The target is an ATP-binding protein from Pseudomonadota.

Target sequence: MNTRSRLLAALALLTLSAAGPGAHAADAPAMARDGVLVTPAGMTLYTFDKDPADATRSMCNGPCANNWPPLAADKSAAPTGDWKPIARDDGGMQWSYKGKPLYTWSKDQKPGDRSGDGMNGVWHTAAP

Starting minibinder sequence: MSVEDLFDRAFELVKRLDGREFVRAYNELEDLFMRYMDGEFDEDAVDALRRVIRRAERLLRRR

Here is the predicted structure of the unmutated complex.
Amino acid sequence: MNTRSRLLAALALLTLSAAGPGAHAADAPAMARDGVLVTPAGMTLYTFDKDPADATRSMCNGPCANNWPPLAADKSAAPTGDWKPIARDDGGMQWSYKGKPLYTWSKDQKPGDRSGDGMNGVWHTAAP
Amino acid sequence: MSVEDLFDRAFELVKRLDGREFVRAYNELEDLFMRYMDGEFDEDAVDALRRVIRRAERLLRRR
Repeated sequence: MNTRSRLLAALALLTLSAAGPGAHAADAPAMARDGVLVTPAGMTLYTFDKDPADATRSMCNGPCANNWPPLAADKSAAPTGDWKPIARDDGGMQWSYKGKPLYTWSKDQKPGDRSGDGMNGVWHTAAP
Repeated sequence: MSVEDLFDRAFELVKRLDGREFVRAYNELEDLFMRYMDGEFDEDAVDALRRVIRRAERLLRRR
């Protein structure tokens, strides 16, 4: 008998009204707060100037990504609105917003911190 | 030149690189910068930072 994983897949297919697929749209990976994008936990998101417009890959990998953790997307994530998942060099997935890959800053300590803004002239808080 | 001045110069040079040269140099620079912010920056790290700068300068002079 197919177990929970197949039931979940079947359920997703049966939710044509909840769409199957990916429901949705409604599940934006971030929200706007005080003029910047934040994670659901309230941590500030940033963009990196060396990422190209409409990026399909991140230029921030390895040590860069240790300092600036990517906003993770599920392997099954699908594009929705301005949000697109992109593949990372390490095999994971990252959300981009309006063509810009998004990251947190490892030195931000609590929701509302923005200590990465302007960092090294190439990191900026992400605008909605 | 202070260590902070060296970092400023390194980031300004390295962001002008492209492709694989950018990725390699920026990753080393980010590692050095985090060590600096954590208070773990010795003379070997200063020497590594100076080498990043010199390499970036050479690469940029090719064009």

All structures and effects on binding are computed predictions, presumably reasonable but not measured.

## Variant 1: position 33

Once the binder carries tyrosine in place of Phe33, it is predicted to bind far more loosely than the starting design, which serves as the initial reference. Phe33, in helix 2, rests against target Met119 and Asn120, whereas the variant cannot be placed reliably on the target. Tyrosine adds only a hydroxyl, which suggests that the ring tip lacks either room or a partner for a polar group.

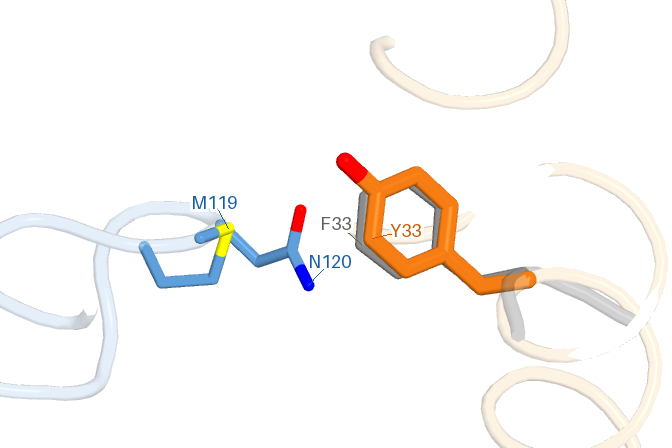
Tyrosine (orange) in place of binder Phe33 (gray), overlaid on the reference pose, with target Met119 and Asn120 (blue). In every panel, a dashed line is a polar contact in that particular model; the text counts only contacts that most of the models share.

## Variant 2: position 45

The variant with glycine in place of Ala45 is expected to bind about as strongly as the reference. Neither residue makes a lasting contact with the target from this site in helix 3. Glycine generally destabilizes helices, but no such cost is apparent here. The reference keeps alanine.

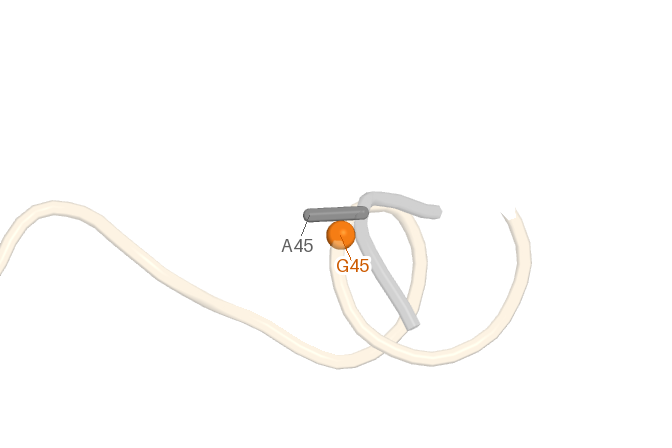
Glycine in place of binder Ala45, with no target residue near enough to show.

## Variant 3: position 12

For aspartate in place of Glu12, the prediction is essentially no difference. Both acidic side chains stay clear of the target in helix 1. Elsewhere, binder Asn27 loses its hydrogen bond to the backbone of target Asn61, apparently at little cost. The mutation is not carried forward.

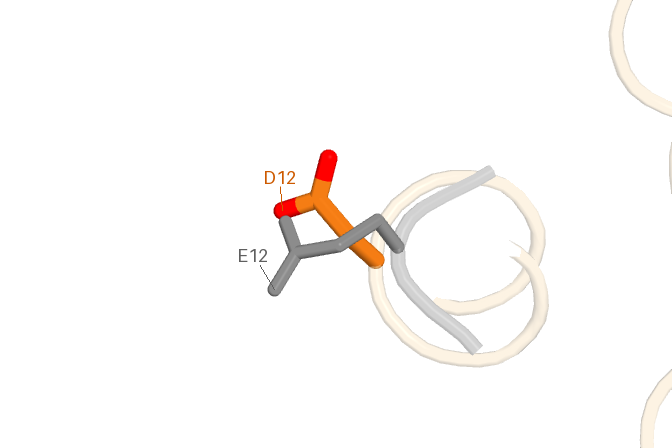
Aspartate in place of binder Glu12, with no target residue close by.

## Variant 4: positions 11, 30 and 37

The modelled outcome of tyrosine in place of Phe11, serine in place of Glu30 and leucine in place of Met37 is a much less stable complex. In the reference, binder Phe11 meets target Asn120, and binder Met37 meets target Trp105. Binder Glu30 lies against target Cys64 and hydrogen-bonds to target Asn67 and Trp68. The variant has no well-defined binding mode and is set aside, and the loss cannot be assigned to any one mutation.

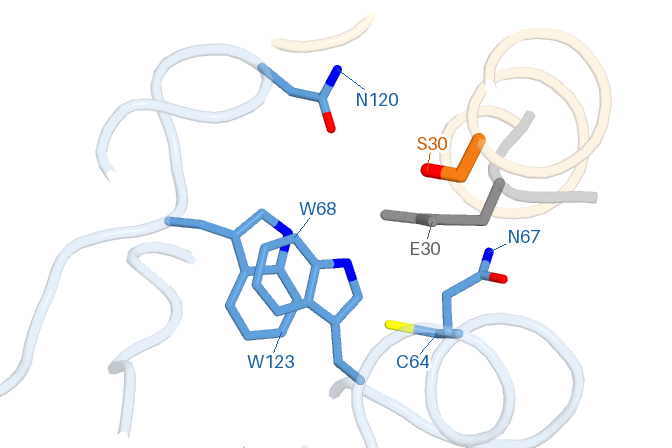
Serine in place of binder Glu30, with target Cys64, Asn67, Trp68, Asn120 and Trp123.

## Variant 5: position 30

Versus the reference, a binder with aspartate in place of Glu30 is predicted to bind far worse. Its position on the target becomes uncertain. Aspartate keeps the charge at this helix 2 site but is one methylene shorter, so it may hold a carboxylate in the interface without reaching target Asn67 and Trp68 for compensating hydrogen bonds. The reference is unchanged.

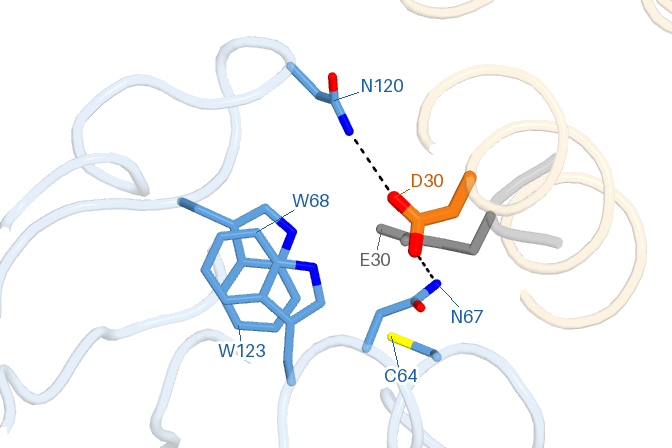
Aspartate in place of binder Glu30, with target Cys64, Asn67, Trp68, Asn120 and Trp123.

## Variant 6: positions 31, 37 and 41

The binder is modified with valine in place of Asp31, leucine in place of Met37 and isoleucine in place of Phe41, and its predicted affinity rises sharply. In helix 2, Asp31 only grazes target Pro63, whereas valine sits against it. Leucine preserves the contact with target Trp105 and also reaches target Lys107. Binder position 41, in a loop, has no persistent target contact before or after.

A nonpolar side chain plausibly suits the proline ring better than a carboxylate, and leucine may fit well between the indole and the aliphatic part of the lysine, but neither contribution is isolated. All three mutations pass into the new reference.

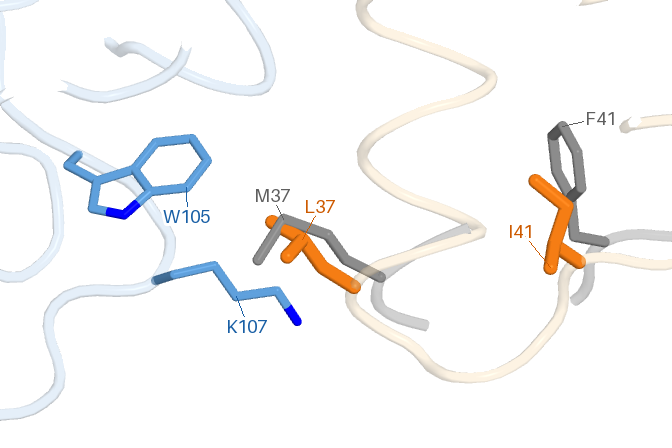
Leucine in place of binder Met37 and isoleucine in place of Phe41, with target Trp105 and Lys107.

## Variant 7: position 30

Once phenylalanine stands in place of Glu30, the binder is expected to hold the target far more loosely. No dependable arrangement of the complex emerges. A phenyl ring cannot reproduce the side-chain hydrogen bonds to target Asn67 and Trp68, and it may be too bulky for the space beside target Cys64. The mutation is dropped.

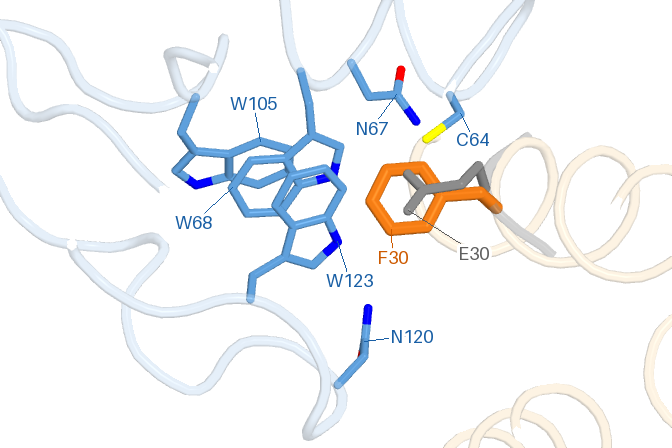
Phenylalanine in place of binder Glu30, overlaid on the reference pose, with target residues including Cys64, Asn67 and Trp68.

## Variant 8: position 30

The variant with serine in place of Glu30 is predicted to bind more strongly, and it becomes the reference. Serine keeps the backbone hydrogen bond to target Asn67 and lies against target Pro63 instead of Cys64. The side-chain hydrogen bonds to target Asn67 and Trp68 disappear, as does the contact between binder Phe33 and target Asn120.

The contacts alone do not explain the gain. A small, neutral residue may avoid both the cost of burying a charge, which glutamate could offset better than aspartate, and the bulk of phenylalanine. The loss in variant 4, which also contains this serine, therefore seems to depend on the accompanying residues.

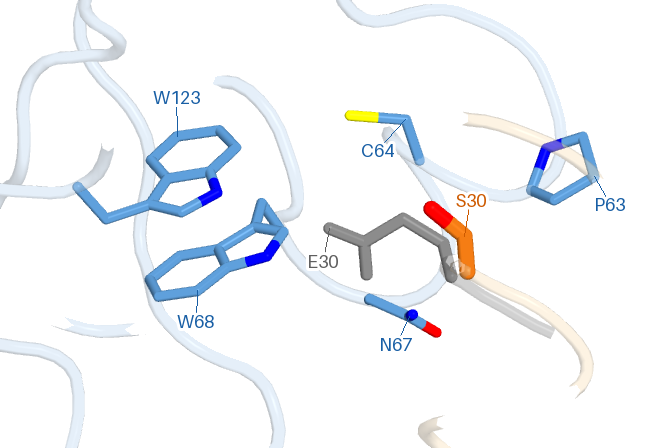
Serine in place of binder Glu30, with target Pro63, Cys64, Asn67, Trp68 and Trp123.

## Variant 9: position 15

For tryptophan in place of Lys15, the computed verdict is far worse binding. Lys15, in helix 1, lies along target Val122 and forms a backbone hydrogen bond to target Lys50. The variant docks in no convincing way, perhaps because a rigid indole cannot follow the surface as a flexible lysine does. Lysine is retained.

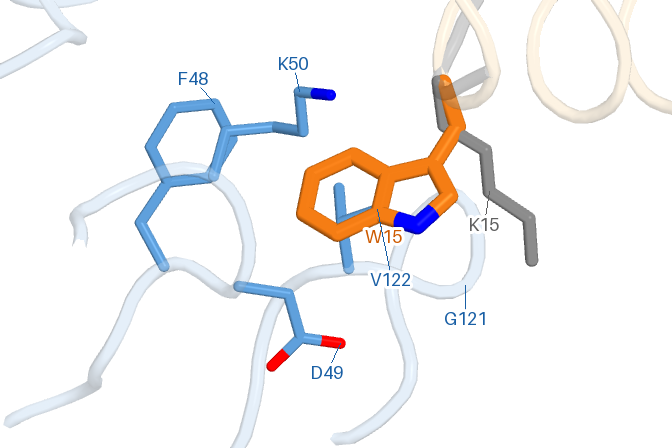
Tryptophan in place of binder Lys15, overlaid on the reference pose, with target Phe48, Asp49, Lys50, Gly121 and Val122.

## Variant 10: positions 22, 34 and 40

The predicted outcome of tyrosine in place of Phe22, phenylalanine in place of Met34 and aspartate in place of Glu40 is strong destabilization of the complex. In the reference, binder Phe22 contacts target Phe48 and Lys50, and binder Met34 fits among target Asn67, Trp105 and Lys107. Binder Glu40, in a loop, has no steady partner on the target. The variant cannot be positioned with confidence and is discarded. Either enlarged side chain could disturb the packing of helix 2.

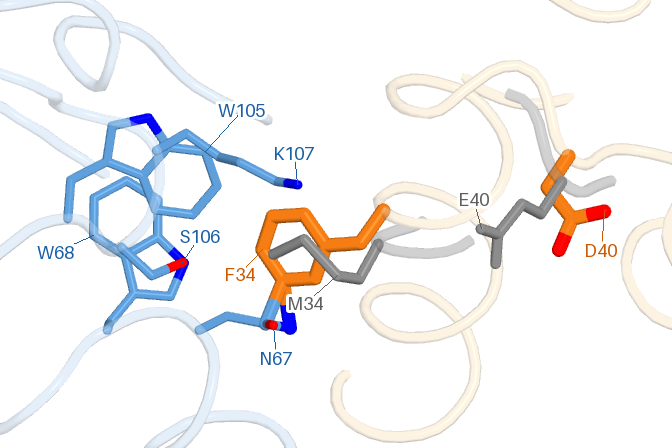
Phenylalanine in place of binder Met34 and aspartate in place of Glu40, with target residues including Asn67, Trp105 and Lys107.

## Variant 11: position 34

Versus the reference, threonine in place of Met34 gives far worse predicted binding. Threonine hydrogen-bonds to target Asn67 but gives up the packing of methionine against target Asn67, Trp105 and Lys107. The new polar contact seems a poor substitute for a long, adaptable nonpolar chain, and β-branching is also less favorable in a helix. Methionine stays.

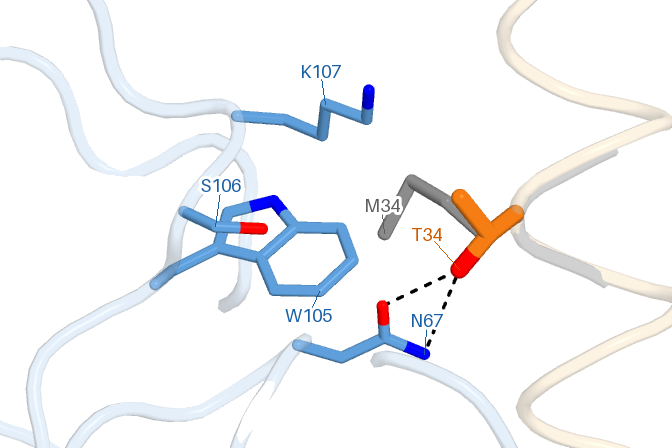
Threonine in place of binder Met34, with target Asn67, Trp105, Ser106 and Lys107.

## Variant 12: positions 11, 22 and 31

The binder receives glutamine in place of Phe11, tyrosine in place of Phe22 and leucine in place of Val31, and its computed affinity falls steeply. The original residues contact target Asn120, target Phe48 and Lys50, and target Pro63, respectively. The variant's placement is too uncertain to assign new contacts. Tyrosine at position 22 is shared with variant 10, which makes it a suspect, although neither variant isolates it. None of the mutations is kept.

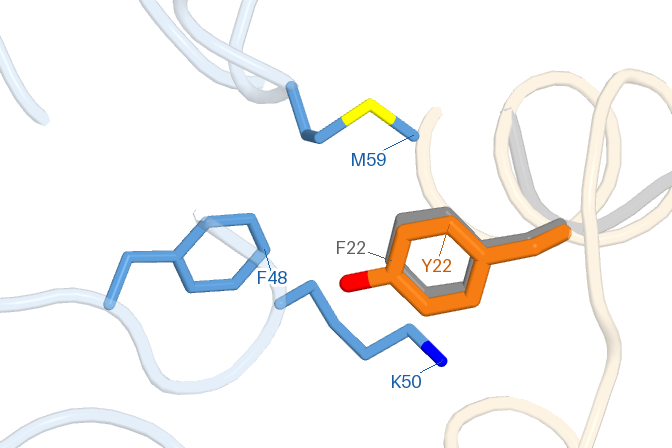
Tyrosine in place of binder Phe22, overlaid on the reference pose, with target Phe48, Lys50 and Met59.

## Variant 13: position 12

Once aspartate is put in place of Glu12 in the current reference, the binder is modelled to bind much as before. As in variant 3, neither side chain engages the target, so the changes in helix 2 do not appear to make this site more important. Glutamate remains.

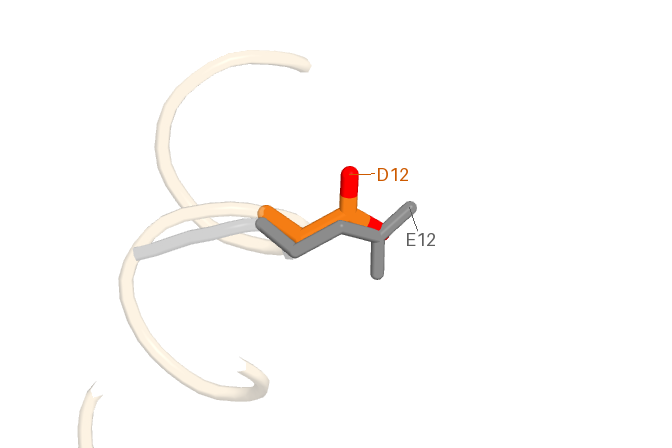
Aspartate in place of binder Glu12, with no target residue within drawing range.

## Variant 14: positions 11, 33 and 35

The variant with tyrosine in place of Phe11, leucine in place of Phe33 and lysine in place of Arg35 is expected to bind less strongly. Tyrosine maintains the contact with target Asn120, and binder position 35 remains outside the interface. Leucine loses the packing of Phe33 against target Met119 and only brushes target Asn120. Shorter reach at position 33 is thus a plausible cause, though the other mutations may contribute. The reference stands.

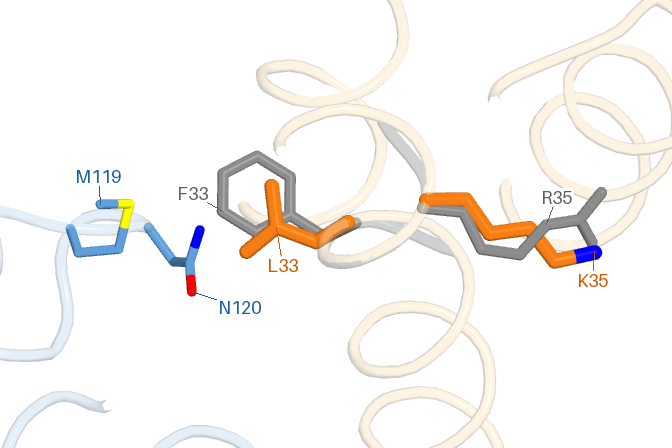
Leucine in place of binder Phe33 and lysine in place of Arg35, with target Met119 and Asn120.

## Variant 15: position 22

For methionine in place of Phe22, the prediction is much worse binding. The reference ring rests on target Phe48 and Lys50, whereas the variant finds no clear position on the target. Methionine is also nonpolar, so this site appears to need the flat shape of phenylalanine as well as its hydrophobicity. Phe22 is retained.

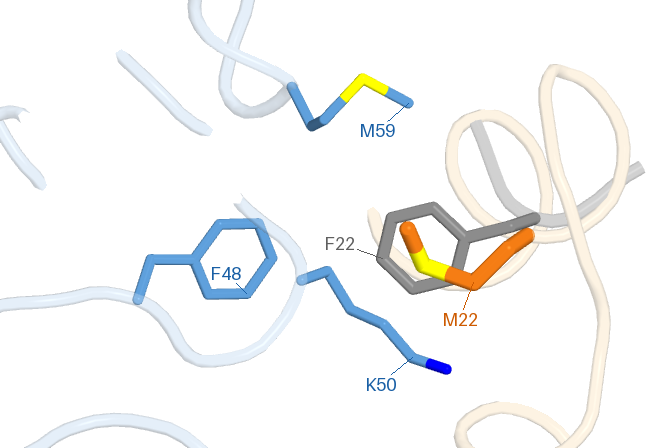
Methionine in place of binder Phe22, with target Phe48, Lys50 and Met59.

## Variant 16: position 37

The computed outcome of glutamine in place of Leu37 is a less stable complex. Leucine sits against target Trp105 and Lys107, while glutamine makes only glancing contact with these and with target Met119. Since methionine also packs against the tryptophan, the patch seems to prefer a nonpolar side chain to an amide. Leucine stays.

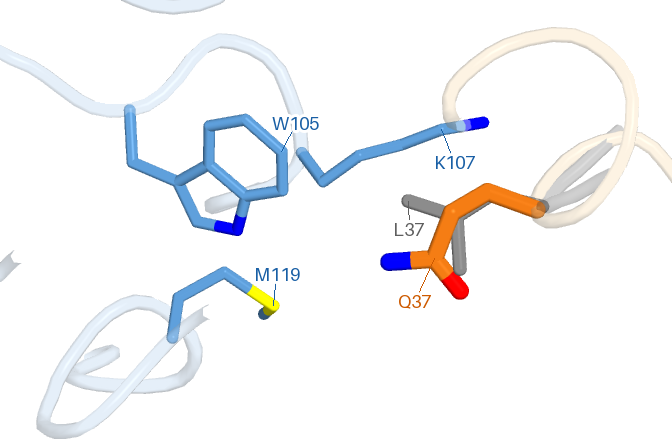
Glutamine in place of binder Leu37, with target Trp105, Lys107 and Met119.

## Variant 17: positions 15, 38 and 43

Versus the reference, a binder with tyrosine in place of Lys15, glutamine in place of Asp38 and aspartate in place of Glu43 is predicted to bind far worse. It yields no trustworthy complex and is not kept. Neutral glutamine cannot form the salt bridge between binder Asp38 and target Lys107, and tyrosine introduces a ring where lysine meets target Val122. Either could matter, while binder Glu43, in helix 3, has no regular target contact to lose.

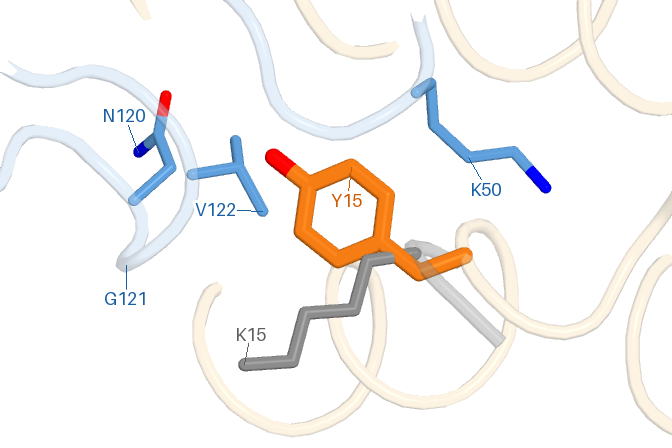
Tyrosine in place of binder Lys15, with target Lys50, Asn120, Gly121 and Val122.

## Variant 18: position 15

The binder is modified only by tyrosine in place of Lys15, and its predicted affinity falls sharply. Tyrosine keeps the backbone hydrogen bond to target Lys50 and spreads over target Asp49, Lys50 and Val122. However, binder Ser30 loses contact with target Pro63, and binder Leu37 with target Lys107, suggesting that the ring shifts helix 2 on the target. This mutation could by itself account for variant 17, leaving the importance of binder Asp38 unresolved. It is not adopted.

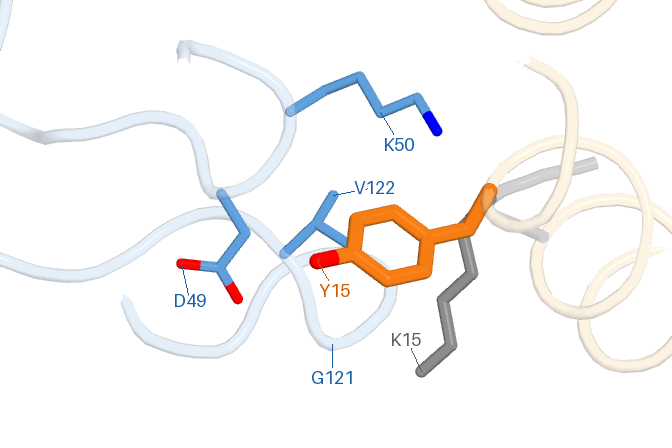
Tyrosine in place of binder Lys15, with target Asp49, Lys50, Gly121 and Val122.

## Variant 19: position 40

Once it has aspartate in place of Glu40, the binder is predicted to bind about as before. Neither residue holds a contact with the target from this loop, which points to position 22, position 34 or both as the source of the loss in variant 10. The reference is unchanged.

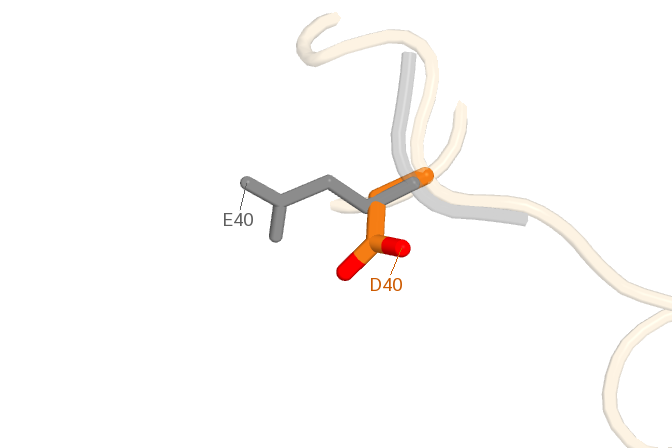
Aspartate in place of binder Glu40, with no target residue near enough to appear.

## Final design and target preferences

The best design is variant 8, which is predicted to bind far better than the starting design, with a confidently modelled interface. It carries serine in place of Glu30, valine in place of Asp31, leucine in place of Met37 and isoleucine in place of Phe41.

Final sequence: MSVEDLFDRAFELVKRLDGREFVRAYNELSVLFMRYLDGEIDEDAVDALRRVIRRAERLLRRR

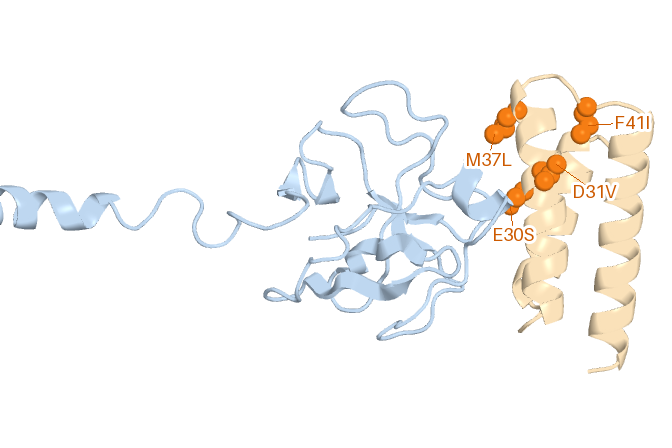
The final complex, with the target in pale blue, the binder in pale orange and the mutated side chains as orange spheres.

The predictions favor an interface carried mainly by closely fitting nonpolar side chains on binder helix 2. These are phenylalanine at 22 against target Phe48 and Lys50, phenylalanine at 33 against target Met119, and methionine at 34 and leucine at 37 against target Trp105 and Lys107. Beside target Pro63, they favor a small, neutral serine at 30 together with valine at 31, although the benefit of valine is seen only in combination. On helix 1, flexible Lys15 is preferred to an aromatic residue.

Other binder residues make modelled contacts that are not tested individually. Tyr26 lies against target Phe48, Cys64 and Val122 and hydrogen-bonds to target Trp123, while Asn27 bonds to the target backbone at Asn61 and Cys64. Phe11 meets target Asn120, and Leu17 forms a backbone hydrogen bond to target Lys50. Asp18 and Asp38 pair with target Lys50 and Lys107, respectively.

Small changes at binder positions 12, 40 and 45 make little predicted difference. The predictions argue against tryptophan or tyrosine at 15, methionine and possibly tyrosine at 22, aspartate or phenylalanine at 30, tyrosine and possibly leucine at 33, threonine at 34 and glutamine at 37.